# Side-chain replacements in a nanobody against an archaeal RelE/ParE toxin

A helical tyrosine, set among aliphatic and charged side chains, was the most distinctive residue of the site examined here. The target was an archaeal RelE/ParE family toxin from a type II toxin-antitoxin system. All structures and effects on binding came from computation, not experiment.

Target sequence: MPYEIIIPEKIQRIIDKKCDNHLKKRLYTKLLKLENAPQSYAKPLRVPLAGIWEIYFEKRWRVLFEINENEKMIIIVGFKHKDEMA

Starting nanobody (VHH): QVQLVESGGGLVQAGGSLRLSCAASGRTFSIKAMGWFRQAPGKEREFVAAIRWRDGSTYYADSVKGRFTISRDNAKNTVYLQMNSLKPEDTAVYYCAATNIDVEVLFQAELVRYWGQGTQVTVSS

Modelled complex:
Amino acid sequence: MPYEIIIPEKIQRIIDKKCDNHLKKRLYTKLLKLENAPQSYAKPLRVPLAGIWEIYFEKRWRVLFEINENEKMIIIVGFKHKDEMA
Amino acid sequence: QVQLVESGGGLVQAGGSLRLSCAASGRTFSIKAMGWFRQAPGKEREFVAAIRWRDGSTYYADSVKGRFTISRDNAKNTVYLQMNSLKPEDTAVYYCAATNIDVEVLFQAELVRYWGQGTQVTVSS
């Protein structure tokens, strides 16, 4: 059963601000690939106390998400430029 | 999960009108957009109309602009398609669609993950 992708309003506003329509389409296509095998495309962050995962999007962007296995949900928790990462 | 239930299809003479409804249930808090596709016999499922939940923006295929109107009732998690000035080429199975992502996902059937069962619309000449 595929995972549902959830983008909270806070994250959606960040995406709207940082992405034009062409980039959004490519982003959403990339996010939908997570639905069947999120861990195949992602790496856990070091010290993942919150269980946060990361994928790269077009080299300069990072998408951060949590996986809720019980509810089969992928919750997007960050969308950041690589220069914004610590 | 999200479940979608369409209603309102039927047989109508050319020039007539129909109003389709689609009610969403289940994990509806995650819905970001809803819309409609249609599939005529021997054709691929094609985009008809969509509405973005957060700001009410509406989008239409060129073939239906000016004749069809999409609207919503947020309290009921329901979207409507008012179809006026119907033509025989509007004959198709109409499918409700929903997405957790954003309205742009509803422009391509391949990206849509939640579908209704379909309701038949037949327009006779």

Residues were numbered sequentially along each chain, not by an antibody scheme. Each design was made from, and compared with, the best one so far, termed the incumbent.

## CDR contacts with the target's helices and strands

In design 1, L111→V was predicted to be damaging. This CDR3 leucine had rested against target L32, which the shorter valine may have struggled to reach. The variant could not be placed reliably on the target.

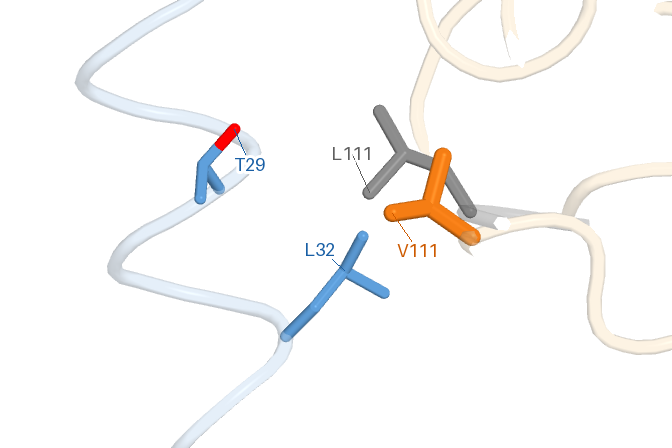
L111→V beside target T29 and L32, with the old side chain gray, the new one orange and target residues blue. These views use one predicted model apiece and draw its polar contacts as dashes; the discussion ignores those that don't recur across predictions.

Design 2, R113→L, was expected to reduce affinity. The CDR3 arginine had lain against target E35 and formed a salt bridge with it. No dependable pose emerged, but leucine's inability to pair with a carboxylate was a plausible cause.

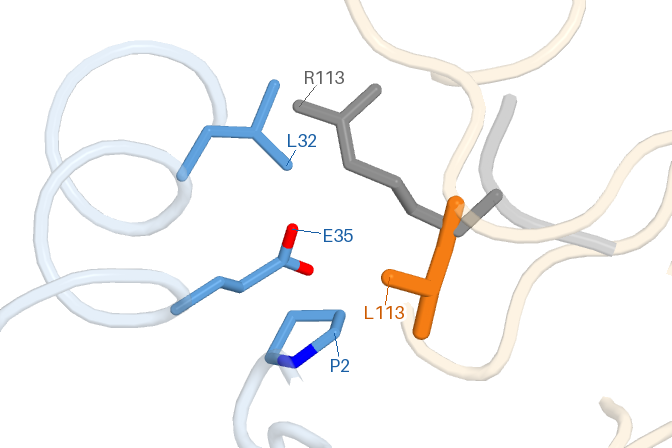
R113→L with target P2, L32 and E35.

With R27→Y/I101→G in design 3, the modelled interface deteriorated. R27 in CDR1 had paired with target E4 and E71 and touched M73, while I101 in CDR3 had sat against target I5, Y28 and L32. Losing either the charge or the hydrophobic bulk could have been responsible, and the new binding mode was uncertain.

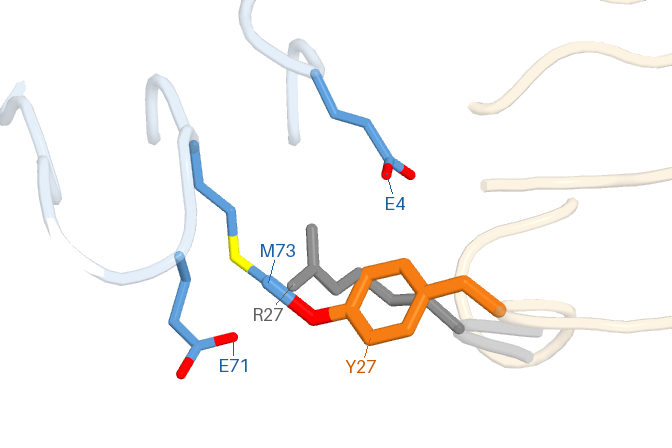
R27→Y with target E4, E71 and M73.

Design 4, R54→H/N100→Y, scored below the incumbent. R54 in CDR2 had formed a salt bridge with target D16, whereas N100 in CDR3 had only grazed target E4, I5 and I6. Without a trustworthy pose, the cause remained unresolved.

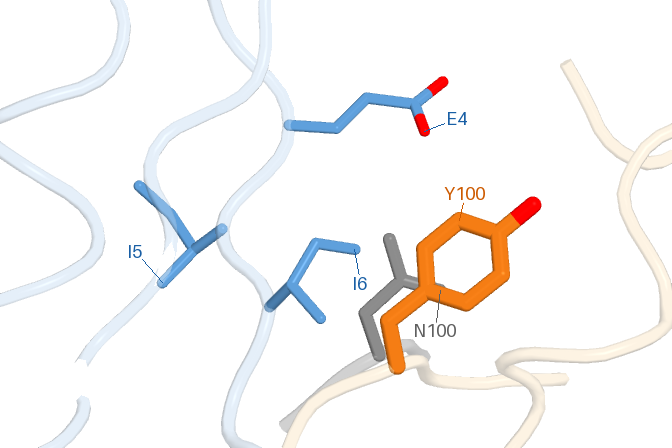
N100→Y with target E4, I5 and I6.

Y114→T, design 5, was predicted to be tolerated. The CDR3 tyrosine had leaned on target E4 and hydrogen-bonded to it, while threonine made no lasting contact. That interaction therefore appeared dispensable in this background. Like every design that merely matched the incumbent, this one was not retained.

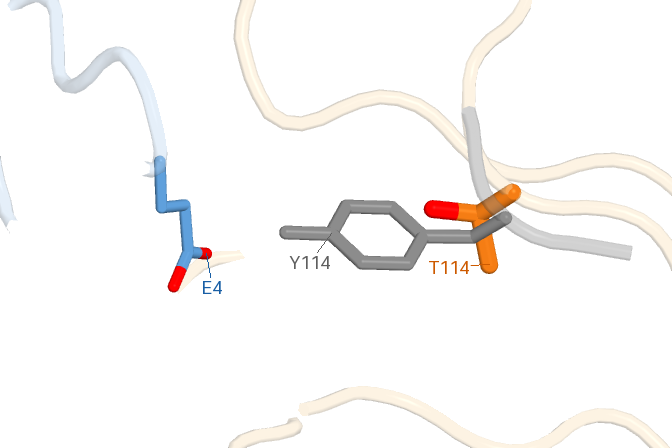
Y114→T with target E4.

For design 6, R54→E/V105→M, the predicted effect was neutral. Charge reversal removed the salt bridge to target D16, and CDR3 position 105 shifted from target Y28 to L32. Binder N100 gained a hydrogen bond to the backbone of target I5, while binder R27, I101 and R113 lost some packing. Gains and losses may have cancelled.

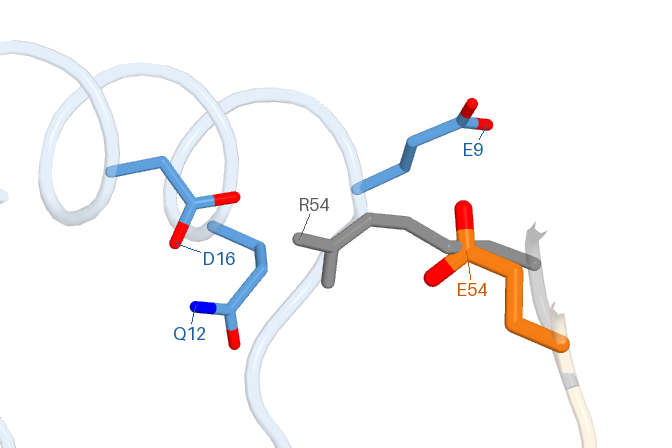
R54→E with target E9, Q12 and D16.

Design 7 combined R27→N/L111→P and was predicted to be damaging. Asparagine lacked the charge that had engaged target E4 and E71, and proline could have distorted CDR3 where leucine had met target L32. The pose was too uncertain to test either explanation. The starting nanobody remained the incumbent.

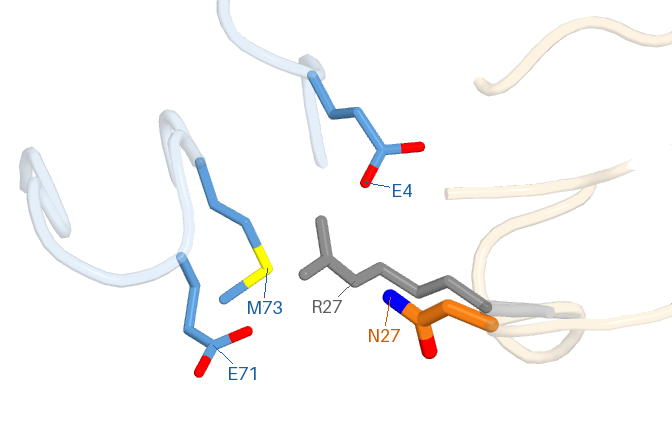
R27→N, overlaid on the earlier design's pose, with target E4, E71 and M73.

## The hydrophobic patch and adjoining strand

In design 8, I101→L was expected to enhance affinity. Leucine kept the contacts with target I5, Y28 and L32 and also reached I7. Because the two side chains are isomers, the benefit probably came from shape: leucine branches farther from the backbone, which may have suited this nonpolar patch between strand and helix. Binder R113 also gained packing against target L32, although binder Y114 lost its packing against E4. This design became the incumbent.

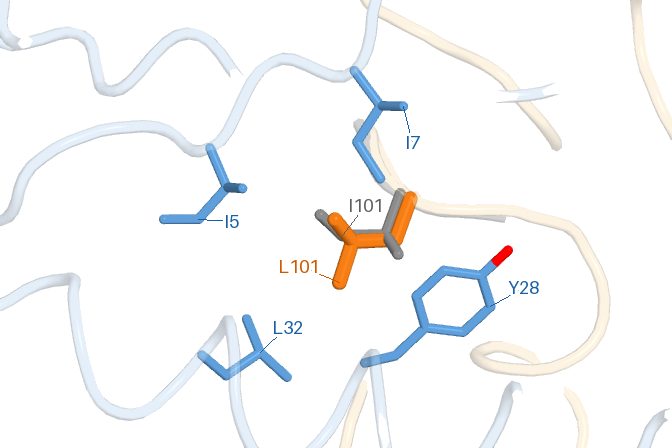
I101→L with target I5, I7, Y28 and L32.

Design 9, S30→G/N100→K, scored about level with the incumbent. Glycine in CDR1 gave up a marginal contact with target I6, and lysine formed a salt bridge with target E4. Meanwhile, binder R27 lost its packing against E4 and its hydrogen bond to the target E71 backbone, possibly offsetting the new charge pair.

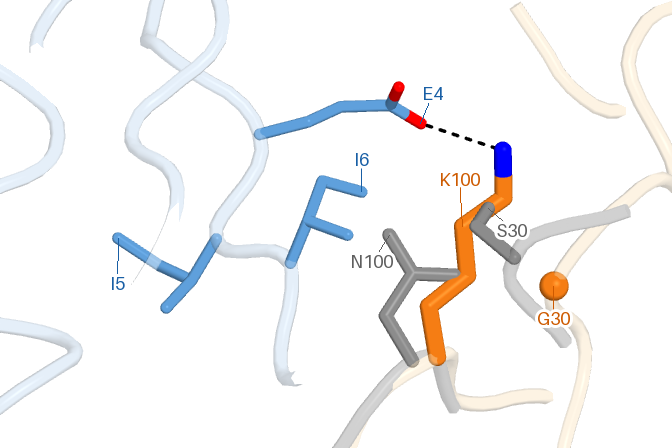
S30→G/N100→K with target E4, I5 and I6.

The predicted effect of L101→F/D102→Y, design 10, was negative. Phenylalanine retained leucine's partners and added target L31. In CDR3, D102 had touched target Y28 while lying near the like-charged D16, and its successor met target Q12 instead. An added contact and relief of repulsion did not explain the decline, although the larger rings may have fitted poorly.

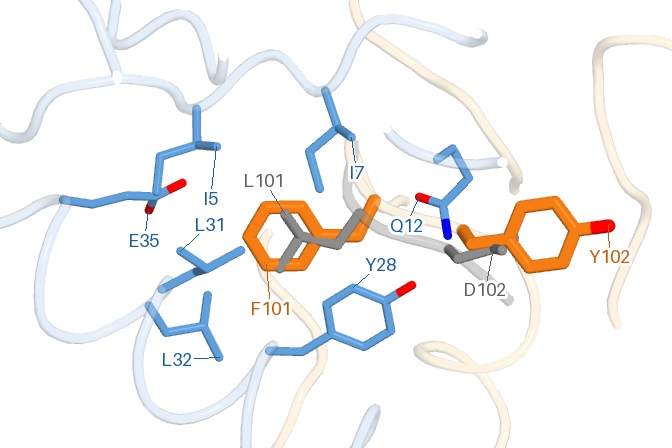
L101→F/D102→Y with target I5, I7, Q12, Y28, L31, L32 and E35.

## The target's glutamates and the interface rim

Design 11, R27→K/R113→M, was expected to reduce affinity greatly. The arginines had paired with target E4 and E71, and with E35, respectively. Methionine removed one charge and lysine reshaped the other, but the complex could not be modelled with confidence.

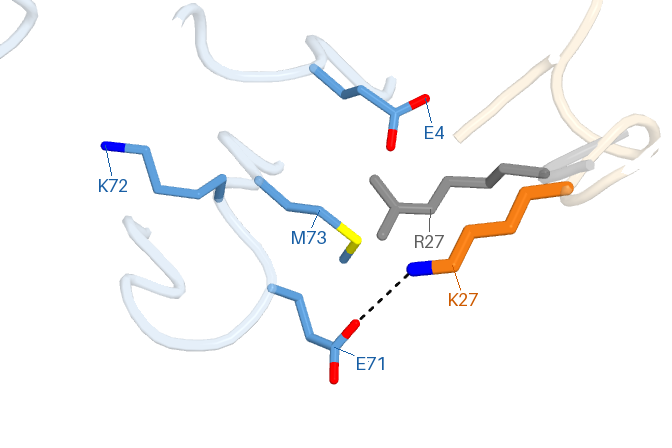
R27→K with target E4, E71, K72 and M73.

R27→K alone, in design 12, scored below the incumbent. Lysine maintained none of arginine's contacts with target E4, E71 and M73. Positive charge was thus insufficient, suggesting a need for the reach and multiple hydrogen-bond donors of arginine. The steeper decline in design 11 implied an additional cost from R113→M.

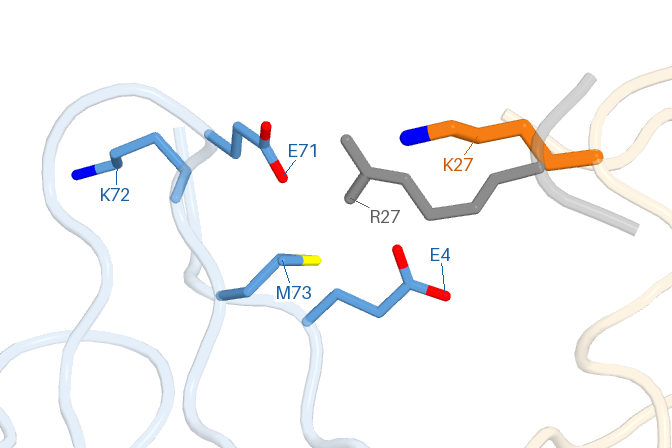
R27→K beside target E4, E71, K72 and M73.

With S30→W/Y114→H in design 13, the modelled interface improved. Tryptophan lay against target I6, which serine had scarcely reached, and histidine preserved the hydrogen bond to target E4. Binder N100 now engaged E4 and I6, while binder R27 released E4 but held target E71. Covering the nonpolar I6 was a plausible benefit, though neither replacement was tested alone. Both passed into the new incumbent.

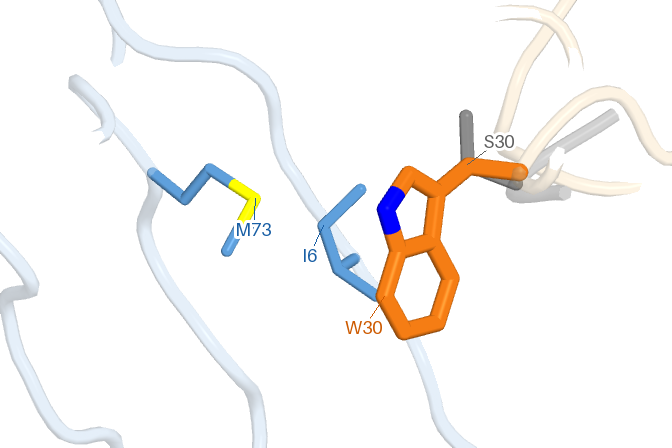
S30→W with target I6 and M73.

Design 14, A109→P, was predicted to be tolerated but brought no advantage. Neither residue at this CDR3 position contacted the target consistently, and a new contact between binder Q108 and target K25 made no evident difference.

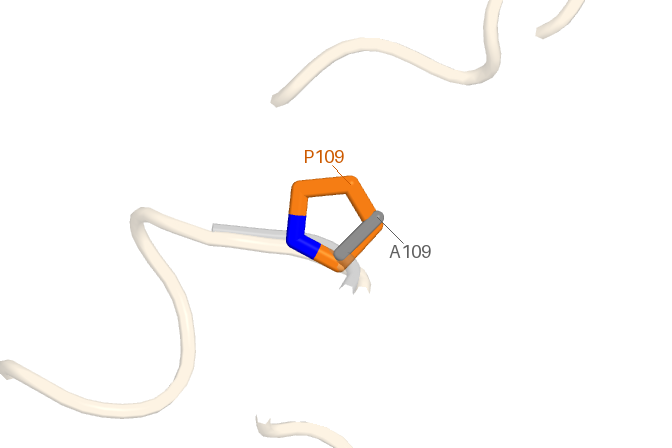
A109→P, with no target residue near enough to be drawn.

R27→K/R113→K, design 15, was predicted to be severely damaging. K27 kept the salt bridge to target E71 but lost the hydrogen bond to its backbone. K113 still paired with target E35 and added E4 and the Y3 backbone, but no longer touched L32. These contacts did not readily account for so large a decline, though lysine again seemed a poor substitute for arginine at one or both positions.

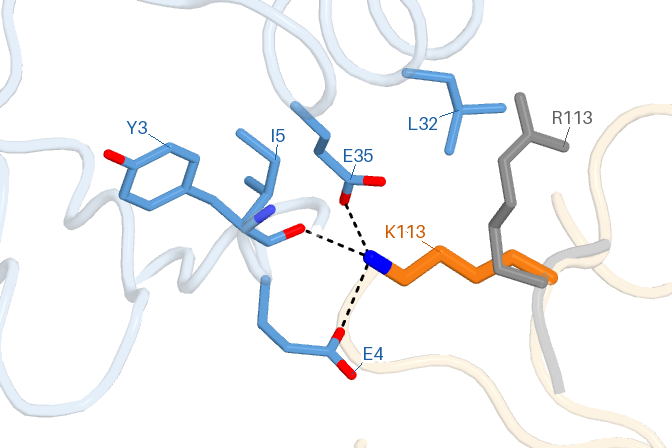
R113→K with target Y3, E4, I5, L32 and E35.

## The helical face around target Y28

Design 16, L101→I/H114→Y, restored two starting residues and scored far below the incumbent. Isoleucine lost contact with target I5, while tyrosine hydrogen-bonded to target E4 as histidine had. The result agreed with the preference for leucine in design 8, but position 114 may also have contributed.

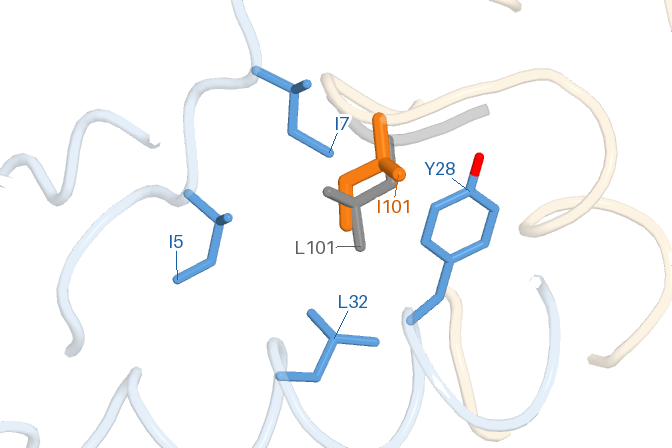
L101→I with target I5, I7, Y28 and L32.

In design 17, R54→Y/L101→I, the modelled interface deteriorated. Tyrosine exchanged the salt bridge to target D16 for packing against target E9 and a hydrogen bond to R13. Isoleucine touched the same target residues as leucine, so any cost there presumably lay in the quality of the fit.

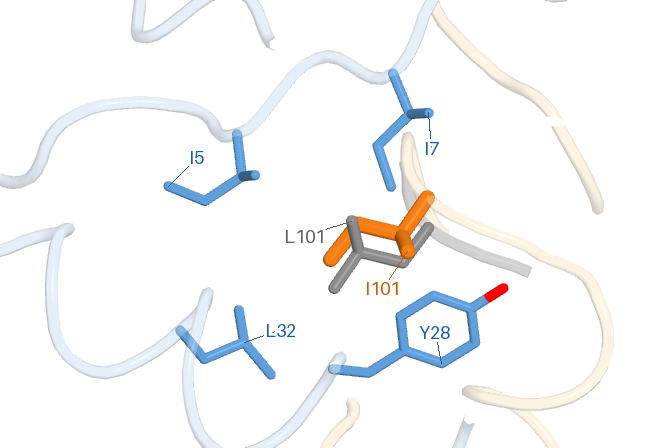
L101→I beside target I5, I7, Y28 and L32.

Design 18, R52→S/Q108→D, was predicted to be advantageous. In CDR3, glutamine had only brushed target K25, whereas aspartate settled against it in a salt bridge. Position 52 in CDR2 had no persistent target contact before or after. Binder R54 also gained a salt bridge to target E9, and binder L111 reached K25. Complementing the lysine's charge was a likely benefit, but an indirect effect of R52→S could not be excluded. Both replacements were carried forward.

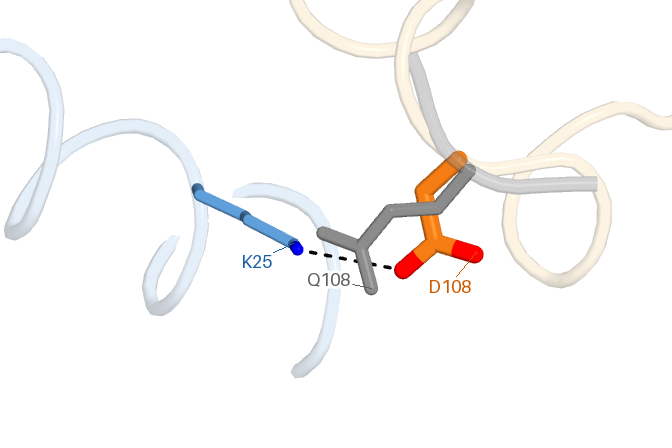
Q108→D with target K25.

For design 19, W30→F/V105→W, the predicted effect was strongly negative. Phenylalanine kept target I6 and added M73. Where valine had touched target Y28, tryptophan spread over Y28, L31 and L32. However, binder L101 lost target Y28 and L32, and binder D102 lost Y28, suggesting that the bulky indole had displaced its neighbours from the patch. The effect of W30→F was not isolated.

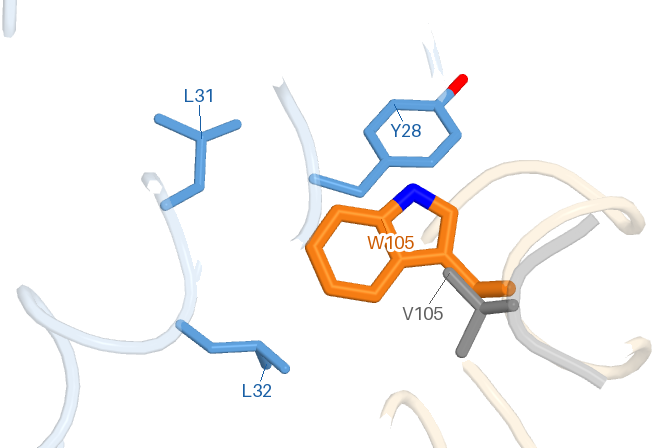
V105→W with target Y28, L31 and L32.

## The interface as a whole

Design 18 was the best overall, carrying S30→W/R52→S/I101→L/Q108→D/Y114→H. It scored far above the starting nanobody, and its interface was predicted with moderate confidence.

Final sequence: QVQLVESGGGLVQAGGSLRLSCAASGRTFWIKAMGWFRQAPGKEREFVAAISWRDGSTYYADSVKGRFTISRDNAKNTVYLQMNSLKPEDTAVYYCAATNLDVEVLFDAELVRHWGQGTQVTVSS

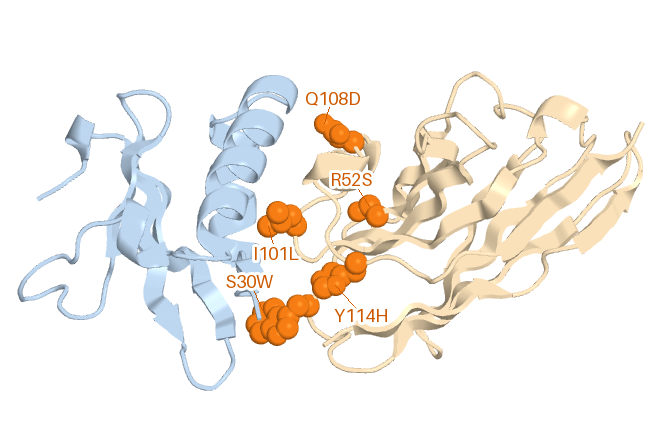
The final complex, with the target pale blue, the binder pale orange and side chains that differ from the start shown as orange spheres.

The predictions favored a closely fitted hydrophobic centre with complementary charges around it. At the centre, leucine at binder position 101 covered target I5, I7, Y28 and L32, and was the only replacement predicted to help on its own. Binder V105 and L111 extended this aliphatic surface along the helix. Beside the target strand, tryptophan at 30 over target I6 and histidine at 114 next to target E4 were favored as a pair.

Around the centre, the models preferred arginine at binder positions 27 and 113, facing target E71 and E35, and aspartate at 108, facing target K25 and accompanied by serine at 52. Binder R54 paired with target E9 and D16, although its importance was less clear. The predictions argued against exchanging R27 or R113, shortening L111 or returning to isoleucine at 101. On the weaker evidence of paired replacements, they also disfavored aromatic residues at binder positions 100, 101, 102 and 105, even where a ring touched more of the target.